Refining a nanobody against a RelE/ParE family toxin

The target is a type II toxin-antitoxin system toxin of the RelE/ParE family from Agarilytica rhodophyticola, and the sequence used may be one domain of it. The binder, a nanobody, covers a surface made of helices and a strand near the toxin's N-terminus, where aromatic and aliphatic side chains lie among acidic ones.

Target sequence: MYKLRPLALQDTDNIYLYSVSEFGAVVGEKYYNDIFDAFELLSTRPELGKNHQAAANLKSFPCRSHVIFYRIVAGGIVVSRVLHKSMDVERHI

Starting nanobody: QVQLVESGGGSVQAGGSLRLSCAASGKDEYLSTYGWFRQAPGKEREGVAALIRVTGKTYYADSVKGRFTVSLDNAKNTVYLQMNSLKPEDTALYYCAAGHKLYTAAFDPYNYAYWGQGTQVTVSA

Predicted starting complex, target first:
């Protein structure tokens, strides 16, 4: 199972809105849904992410032009943020 | 896990109104799409109305446009279907559905992960 922290949910909503605005609904749907597919994958295979030095127990996993930041918990993961790969992670974590 | 519970069904004369409610419980802050489906006896289940949480965009079957309105109360995690100018043809078991994925093909039932048990609507001539 996976859970999203409030900022992570906001991140996914903003990704959808931006993608629809720039590339249309079909691209936006695919992008948004790919991110949620990655959450499902990581919930069952949490070891796929890399350790990230910005915080203890923080893992990162790339998805499209974004990076999913999460922690492993009993029974799955907690997603902390979904940030564009060009962003300064330490300013946003 | 998300549970969906419908309410508000019942019997009404043609031309009348009913309001269906669907309360979502559990971790529902990231549900992306809400849908209402219906199934009349001897017929296939069909999509009636849908709503995209992020944009507020709504979709309606041609047979209900102008008569039915779908809406969402995020604070209560409750989706509604206001049904006006009801016809005998609207008689069916009405199901609430929700999913994490976002699709503009809003009436494909395979796009929804969670389903309610249904609430009966009966419209007399």
């Amino acid at each position: 199972m996976y859970k999203l922290r409030p900022l992570a949910l906001q991140d996914t909503d903003n990704i959808y809105l931006y993608s629809v605005s720039e590339f249309g609904a079909v691209v936006g749907e695919k992008y948004y849904n790919d991110i949620f597919d990655a959450f499902e994958l990581l919930s069952t295979r949490p070891e796929l992410g890399k350790n990230h030095q910005a915080a203890a127990n923080l893992k990162s996993f790339p998805c499209r032009s974004h990076v999913i930041f999460y922690r492993i918990v009993a029974g799955g993961i907690v997603v902390s943020r979904v940030l564009h790969k060009s962003m300064d992670v330490e300013r946003h974590i | 896990q998300v549970q969906l519970v419908e309410s508000g069904g019942g019997s009404v004369q043609a031309g009348g109104s009913l309001r269906l409610s669907c309360a979502a419980s559990g971790k529902d802050e990231y549900l992306s799409t809400y849908g209402w489906f219906r199934q009349a006896p001897g017929k296939e289940r069909e999509g009636v109305a849908a709503l995209i949480r992020v944009t507020g965009k709504t979709y309606y079957a041609d047979s209900v446009k102008g008569r039915f309105t779908v809406s969402l109360d995020n604070a209560k995690n409750t989706v509604y279907l206001q049904m006006n100018s009801l016809k005998p043809e609207d008689t069916a078991l009405y199901y609430c559905a929700a999913g994490h994925k976002l699709y503009t093909a809003a009436f494909d039932p395979y796009n929804y992960a969670y389903w309610g048990q249904g609430t009966q609507v009966t419209v007399s001539a």

Residues are numbered sequentially along each chain, without an antibody numbering scheme. All structures and outcomes here are computed, and none has been confirmed by experiment. Each candidate is compared with the template, the best design so far, which at first is the starting nanobody.

1. The first candidate changes binder arginine 53 to lysine in CDR2, and lysine 101 to histidine and leucine 102 to glutamate in CDR3. Arg53 forms a salt bridge with target Asp13, while Lys101 forms one with target Asp37 and leans on Asn33. Leu102 lies against target Tyr16 and Tyr32, and its backbone hydrogen-bonds to Asn33. The candidate is inferior by the score. It cannot be placed reliably on the target, so its contacts are unknown. Losing a positive charge and putting a carboxylate among aromatic rings are both plausible costs, but the substitutions cannot be judged separately.

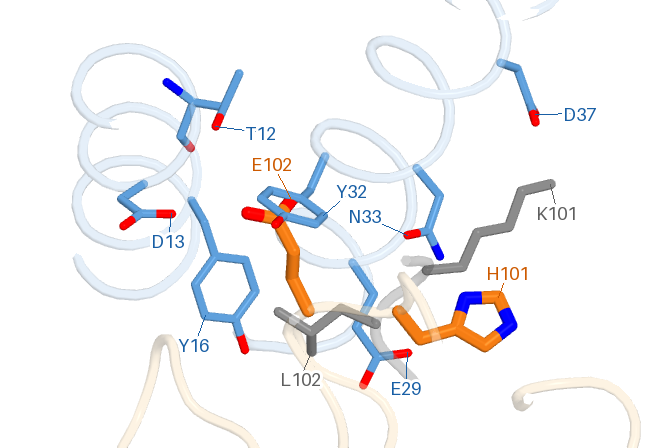
Binder leucine 102 to glutamate and lysine 101 to histidine, laid onto the template's pose near target Tyr16, Tyr32, Asn33 and Asp37, with old side chains gray, new ones orange and target residues blue. Here and below, any dashes link polar atoms that lie close in one sampled model; the text counts only contacts that most of the models share.

2. Binder lysine 101 goes to valine alone, replacing the side chain that touches target Asn33 and pairs with Asp37. This is expected to hurt greatly. No dependable bound arrangement emerges. Valine is short and uncharged, which suggests that the position needs the reach and positive charge to meet the target's carboxylate.

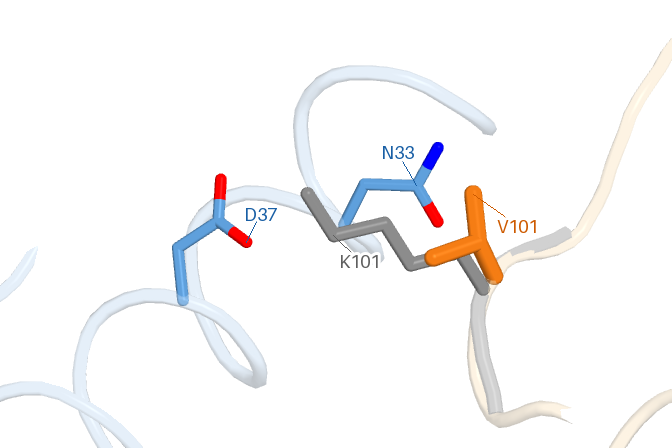
Binder lysine 101 to valine, with target Asn33 and Asp37.

3. This candidate changes binder threonine 55 to serine, histidine 100 to asparagine and lysine 101 to arginine. Thr55 only grazes target Tyr16 and Leu17, His100 is similarly marginal beside target Tyr2 and Tyr32, and Lys101 holds the bridge to Asp37. The result is superior by the score and becomes the template. Arg101 bridges both Asp37 and Glu40 of the target, rests against Asn33 and Phe36, and hydrogen-bonds to the Phe36 backbone. Ser55 and Asn100 remain peripheral. Elsewhere, binder Ile52 meets target Tyr16 and binder Leu102 meets Glu29, while binder Ser32 loses a hydrogen bond to target Tyr32 and binder Thr104 loses its packing against Glu29. Arginine's broad guanidinium group suits neighboring carboxylates and may explain the gain, though the three substitutions share the credit.

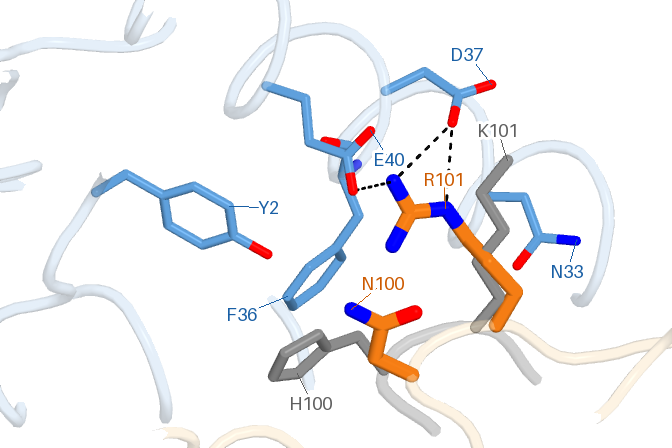
Binder lysine 101 to arginine and histidine 100 to asparagine, with target Tyr2, Asn33, Phe36, Asp37 and Glu40.

4. Next come binder tyrosine 30 to phenylalanine, serine 55 to asparagine and tyrosine 103 to lysine. Tyr30, in CDR1, lies along target strand residues Tyr2, Lys3 and Leu4 and hydrogen-bonds to the Leu4 backbone. Ser55 skims target Tyr16 and Leu17, and Tyr103 skims Glu29 and Asn33. By the score, this candidate is far inferior. Phe30 touches target Leu4 and Leu9 but lacks the hydrogen bond and the contacts with Tyr2 and Lys3. Asn55 gains a hydrogen bond to target Tyr16, and Lys103 stays marginal. The missing tyrosine hydroxyl is a likely cause, since it could anchor the ring to the strand, but it is not tested alone.

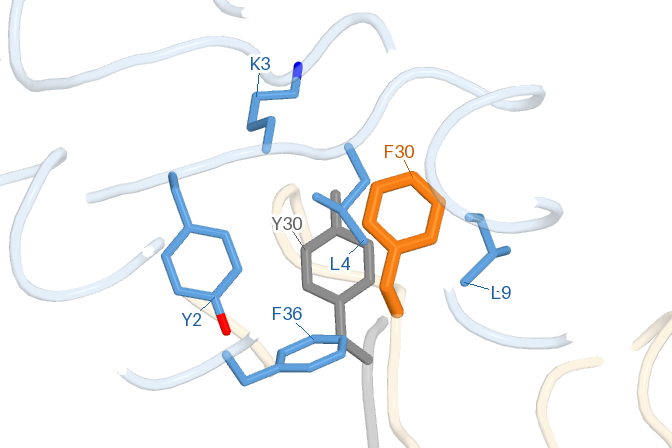
Binder tyrosine 30 to phenylalanine, with target Tyr2, Lys3, Leu4, Leu9 and Phe36.

5. Binder tyrosine 30 goes to valine, valine 54 to phenylalanine and serine 55 to isoleucine. Tyr30 holds the target strand, Val54 nestles against target Asp13, Tyr16 and Leu17, and Ser55 sits at the edge of that patch. Together these are expected to hurt badly. The prediction settles on no trustworthy pose. Valine cannot reproduce a tyrosine's ring or hydroxyl, and the larger CDR2 side chains may crowd the helix, so either region could be responsible.

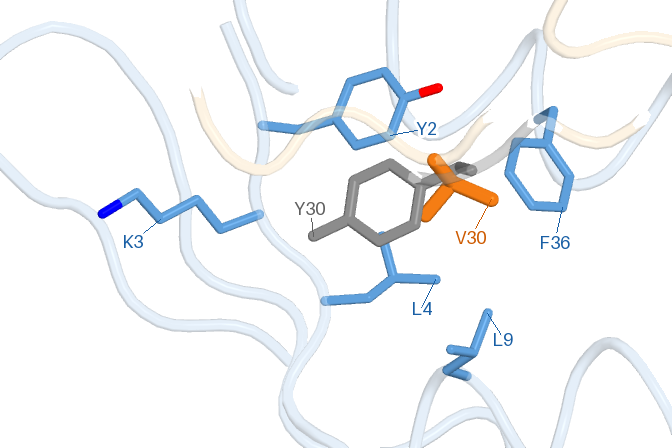
Binder tyrosine 30 to valine, with target Tyr2, Lys3, Leu4, Leu9 and Phe36.

6. The sole substitution is binder asparagine 100 to tyrosine. Asn100 has only glancing contact with target Tyr2, Tyr32 and Glu40. The score puts the candidate far below the template, and its position on the target is uncertain. The old contacts are too light to explain this. Histidine and asparagine both fit here, so the larger tyrosine may crowd the interface or disturb CDR3.

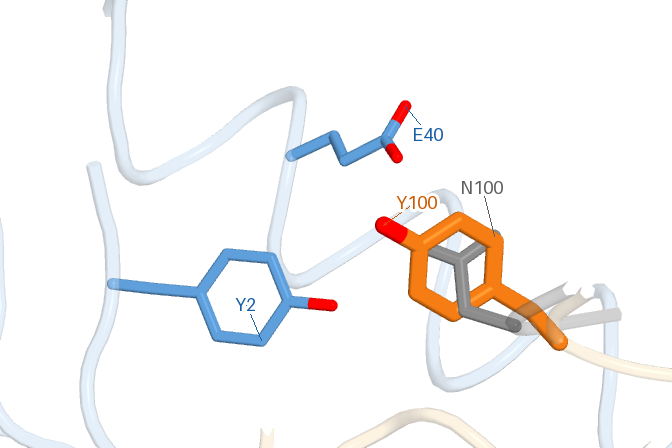
Binder asparagine 100 to tyrosine, laid onto the template's pose beside target Tyr2 and Glu40.

7. Binder leucine 102 changes to isoleucine. Leu102 contacts target Tyr16, Glu29 and Tyr32, with a backbone hydrogen bond to Asn33. This substitution is expected to help greatly, and the candidate becomes the template. Ile102 keeps the same partners. Binder Asp28 now touches target Lys3 and binder Thr104 touches Ala25, while the Ile52 contact with target Tyr16 and the Arg101 hydrogen bond to target Phe36 disappear. These shifts do not clearly account for so large a gain. Isoleucine branches closer to the backbone, which may steady the loop or fit the target's tyrosines more closely.

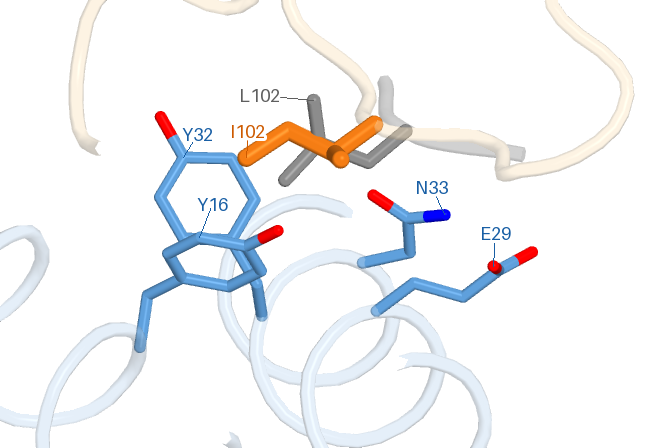
Binder leucine 102 to isoleucine, with target Tyr16, Glu29, Tyr32 and Asn33.

8. In CDR1, binder serine 32 goes to isoleucine. The serine sits against target Tyr32. The candidate proves far inferior by the score. Ile32 still touches that ring, and other contacts shift: binder Tyr30 gains target Phe36, Ile52 regains target Tyr16 and Arg101 recovers its hydrogen bond to Phe36, while binder Thr104 leaves target Ala25. Added contacts evidently do not guarantee improvement. A bulky, nonpolar side chain may fit poorly in a space suited to serine.

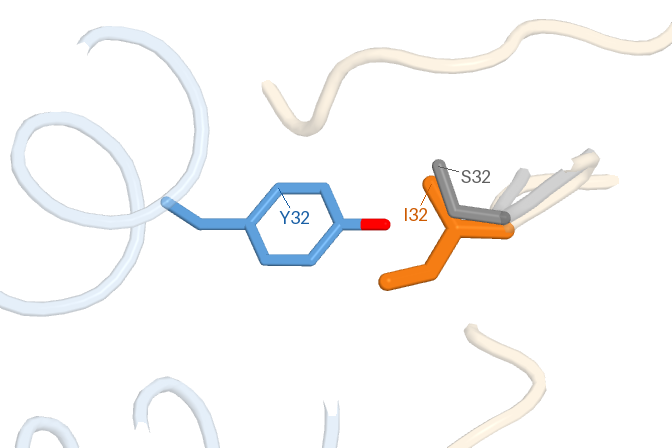
Binder serine 32 to isoleucine, with target Tyr32.

9. Binder arginine 53 to lysine is now tried alone, altering the partner of target Asp13. It is expected to hurt. Lys53 makes no persistent contact with the target, and binder Tyr30 loses a contact with target Leu9, although binder Ile52 gains Tyr16. The charge is unchanged, so the salt bridge probably depends on arginine's longer reach and its ability to donate hydrogen bonds in several directions.

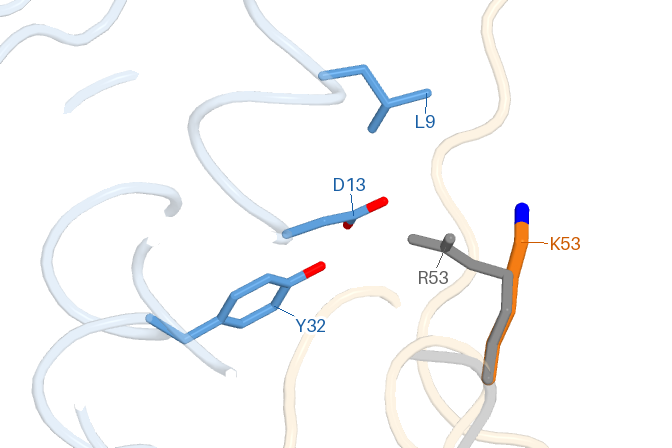
Binder arginine 53 to lysine, with target Leu9, Asp13 and Tyr32.

10. This candidate combines binder tyrosine 30 to valine, valine 54 to tyrosine and serine 55 to isoleucine. Tyr30 contacts the target strand and Leu9, Val54 contacts target Asp13, Tyr16 and Leu17, and Ser55 brushes the last two. It is markedly inferior by the score. As with candidate 5, no reliable complex is predicted. Offering a more polar ring at position 54 does not rescue the combination, and the lost strand anchor and added CDR2 bulk both remain suspects.

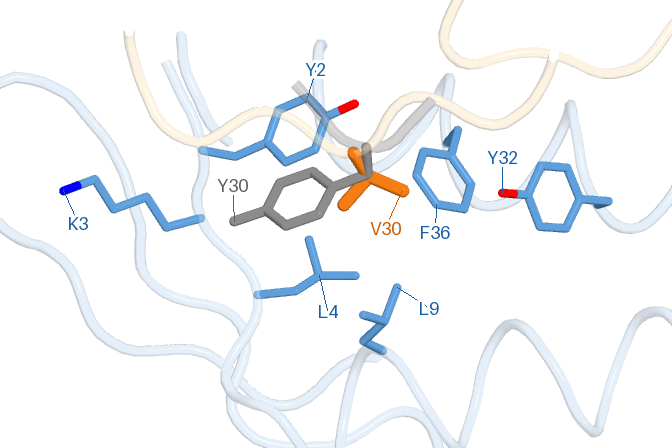
Binder tyrosine 30 to valine, with target Tyr2, Lys3, Leu4, Leu9, Tyr32 and Phe36.

11. Binder threonine 33 changes to glutamine. This CDR1 threonine has no lasting contact with the target. The candidate is superior by the score and is carried forward as the template. Gln33 makes no lasting contact either, so the interface does not explain the gain. An indirect effect on the shape of the binder's loops is possible.

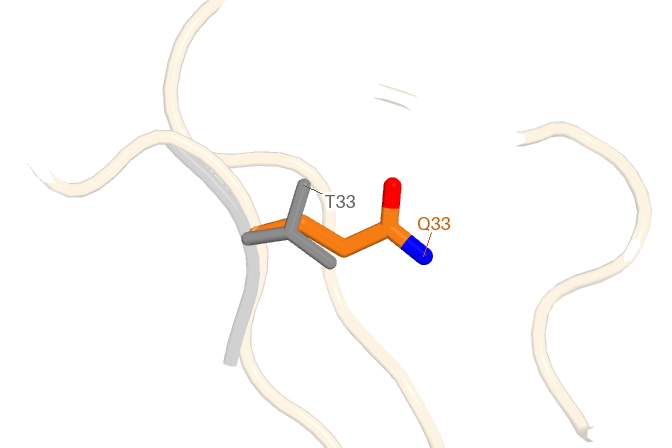
Binder threonine 33 to glutamine, with no target residue near enough to be drawn.

12. Binder aspartate 28 goes to tryptophan, isoleucine 102 to methionine and tyrosine 103 to arginine. Asp28 forms a salt bridge with target Lys3, Ile102 lies against target Tyr16 and Tyr32, and Tyr103 only grazes Glu29 and Asn33. The set is expected to hurt substantially. Trp28 loses hold of the target, Met102 keeps isoleucine's partners and adds Glu29, and Arg103 stays peripheral. Binder Tyr30 loses target Leu9, and binder Thr104 loses Ala25. The broken salt bridge and the greater flexibility of methionine could each contribute.

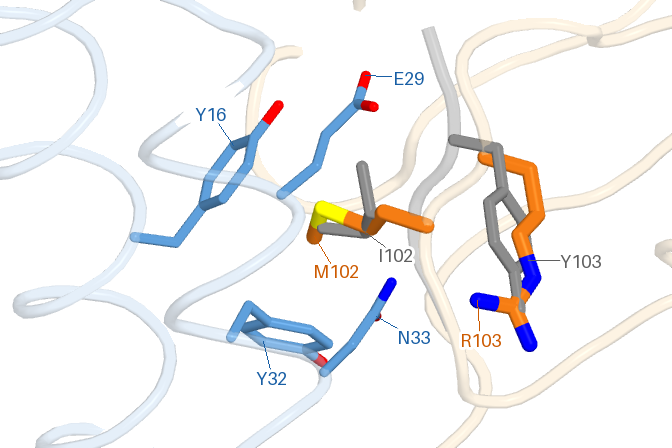
Binder isoleucine 102 to methionine and tyrosine 103 to arginine, with target Tyr16, Glu29, Tyr32 and Asn33.

13. Here the substitutions are binder tyrosine 30 to tryptophan, isoleucine 102 to serine and threonine 104 to aspartate. Tyr30 holds the target strand, and Ile102 contacts target Tyr16 and Tyr32. Thr104 touches target Ala25 and hydrogen-bonds to Glu29 through both backbone and side chain. By the score the result is far inferior, and its binding mode is unresolved. Tryptophan may not fit the tyrosine's site, serine offers little nonpolar surface, and aspartate would probably repel target Glu29. Their separate costs are unknown.

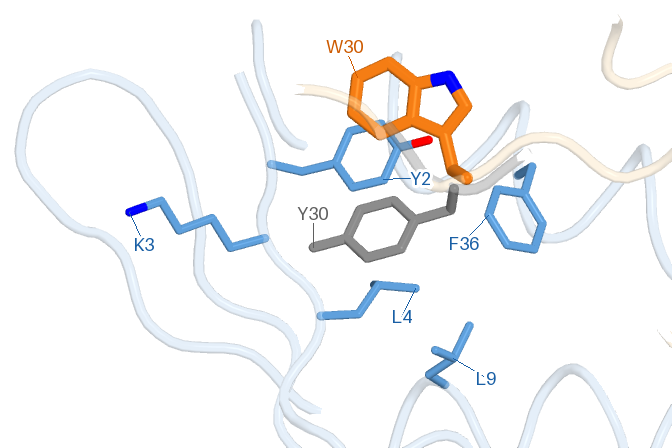
Binder tyrosine 30 to tryptophan, laid onto the template's pose among target Tyr2, Lys3, Leu4, Leu9 and Phe36.

14. Binder serine 32, which rests against target Tyr32, changes to leucine. The substitution is expected to hurt severely. Leu32 reaches both Tyr32 and Phe36 of the target, and binder Arg101 regains its hydrogen bond to Phe36, but binder Tyr30 loses target Leu9. Since isoleucine also fares badly here, size or loss of the hydroxyl is a likelier explanation than the branching pattern.

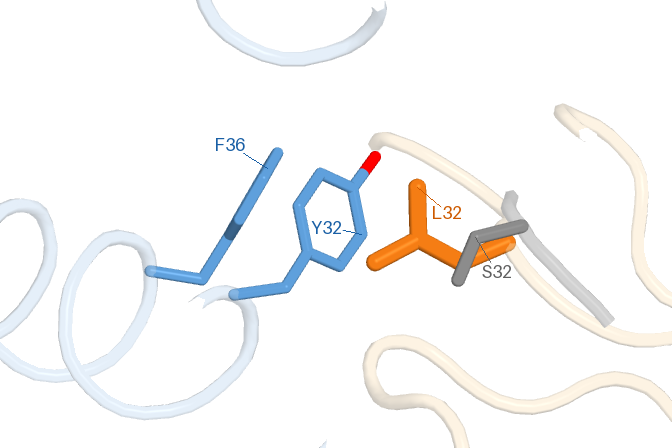
Binder serine 32 to leucine, with target Tyr32 and Phe36.

15. Binder arginine 101 goes to threonine. Arg101 lies against target Asn33 and Phe36 and bridges Asp37 and Glu40. This candidate is far inferior by the score. Thr101 retains only the Asn33 contact, and a hydrogen bond gained between binder Ser32 and target Tyr32 does not compensate. As with valine, a short, neutral side chain seems unable to serve this acidic patch.

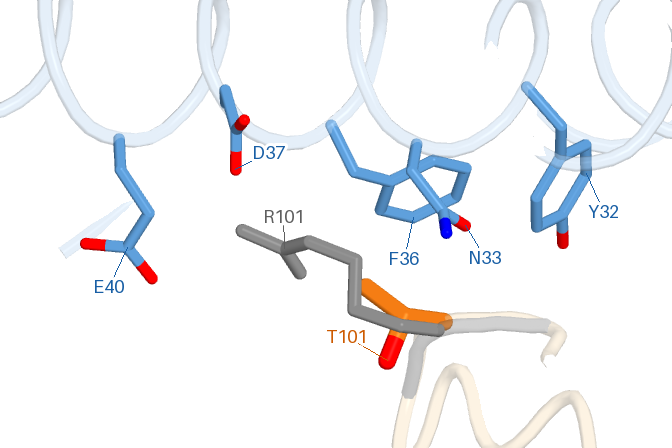
Binder arginine 101 to threonine, with target Tyr32, Asn33, Phe36, Asp37 and Glu40.

16. Binder aspartate 28 changes to phenylalanine, tyrosine 30 to phenylalanine and arginine 101 to lysine. Asp28 pairs with target Lys3, Tyr30 hydrogen-bonds to the target strand, and Arg101 pairs with target Asp37 and Glu40. The combination is expected to hurt considerably. Phe28 makes no sustained contact. Phe30 touches target Leu4, Leu9 and Phe36 without the hydrogen bond, and Lys101 keeps Asn33 and Asp37 but loses Phe36 and Glu40. Binder Ser32 gains a hydrogen bond to target Tyr32. Each substitution removes a polar link, so the cost may be shared.

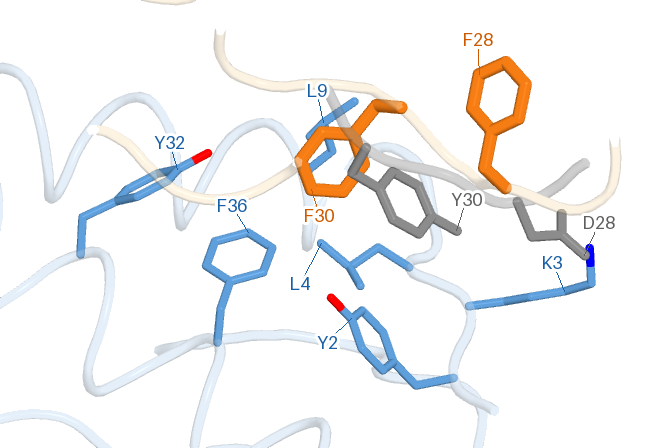
Binder tyrosine 30 to phenylalanine and aspartate 28 to phenylalanine, with target Tyr2, Lys3, Leu4, Leu9, Tyr32 and Phe36.

The best design overall is candidate 11. It carries threonine 33 to glutamine, threonine 55 to serine, histidine 100 to asparagine, lysine 101 to arginine and leucine 102 to isoleucine. It is far superior to the start by the score, and its interface is predicted with confidence.

Final nanobody: QVQLVESGGGSVQAGGSLRLSCAASGKDEYLSQYGWFRQAPGKEREGVAALIRVSGKTYYADSVKGRFTVSLDNAKNTVYLQMNSLKPEDTALYYCAAGNRIYTAAFDPYNYAYWGQGTQVTVSA

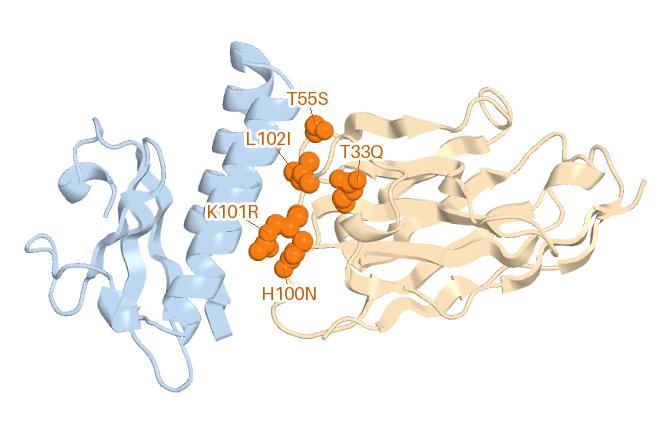
The whole final complex, with the target pale blue, the binder pale orange and the side chains that differ from the start as orange spheres.

Against this target, the predictions favor long, positively charged side chains facing the acidic helices: binder Arg53 for target Asp13, and binder Arg101 for target Asp37 and Glu40. Between these patches they favor nonpolar residues branched near the backbone, with binder Ile102 against target Tyr16 and Tyr32 and binder Val54 against Tyr16 and Leu17. Binder Thr104 supplies hydrogen bonds to target Glu29. Along the target strand, binder Tyr30 combines ring contacts with a hydrogen bond to the Leu4 backbone, and binder Asp28 pairs with Lys3. The case for positions 28, 30, 54 and 104 is less direct, because they change only alongside other substitutions. Glutamine is preferred to threonine at binder position 33 for no visible reason. The predictions disfavor bulky aliphatic residues at binder position 32, tyrosine at 100, lysine at 53 and short, neutral side chains at 101.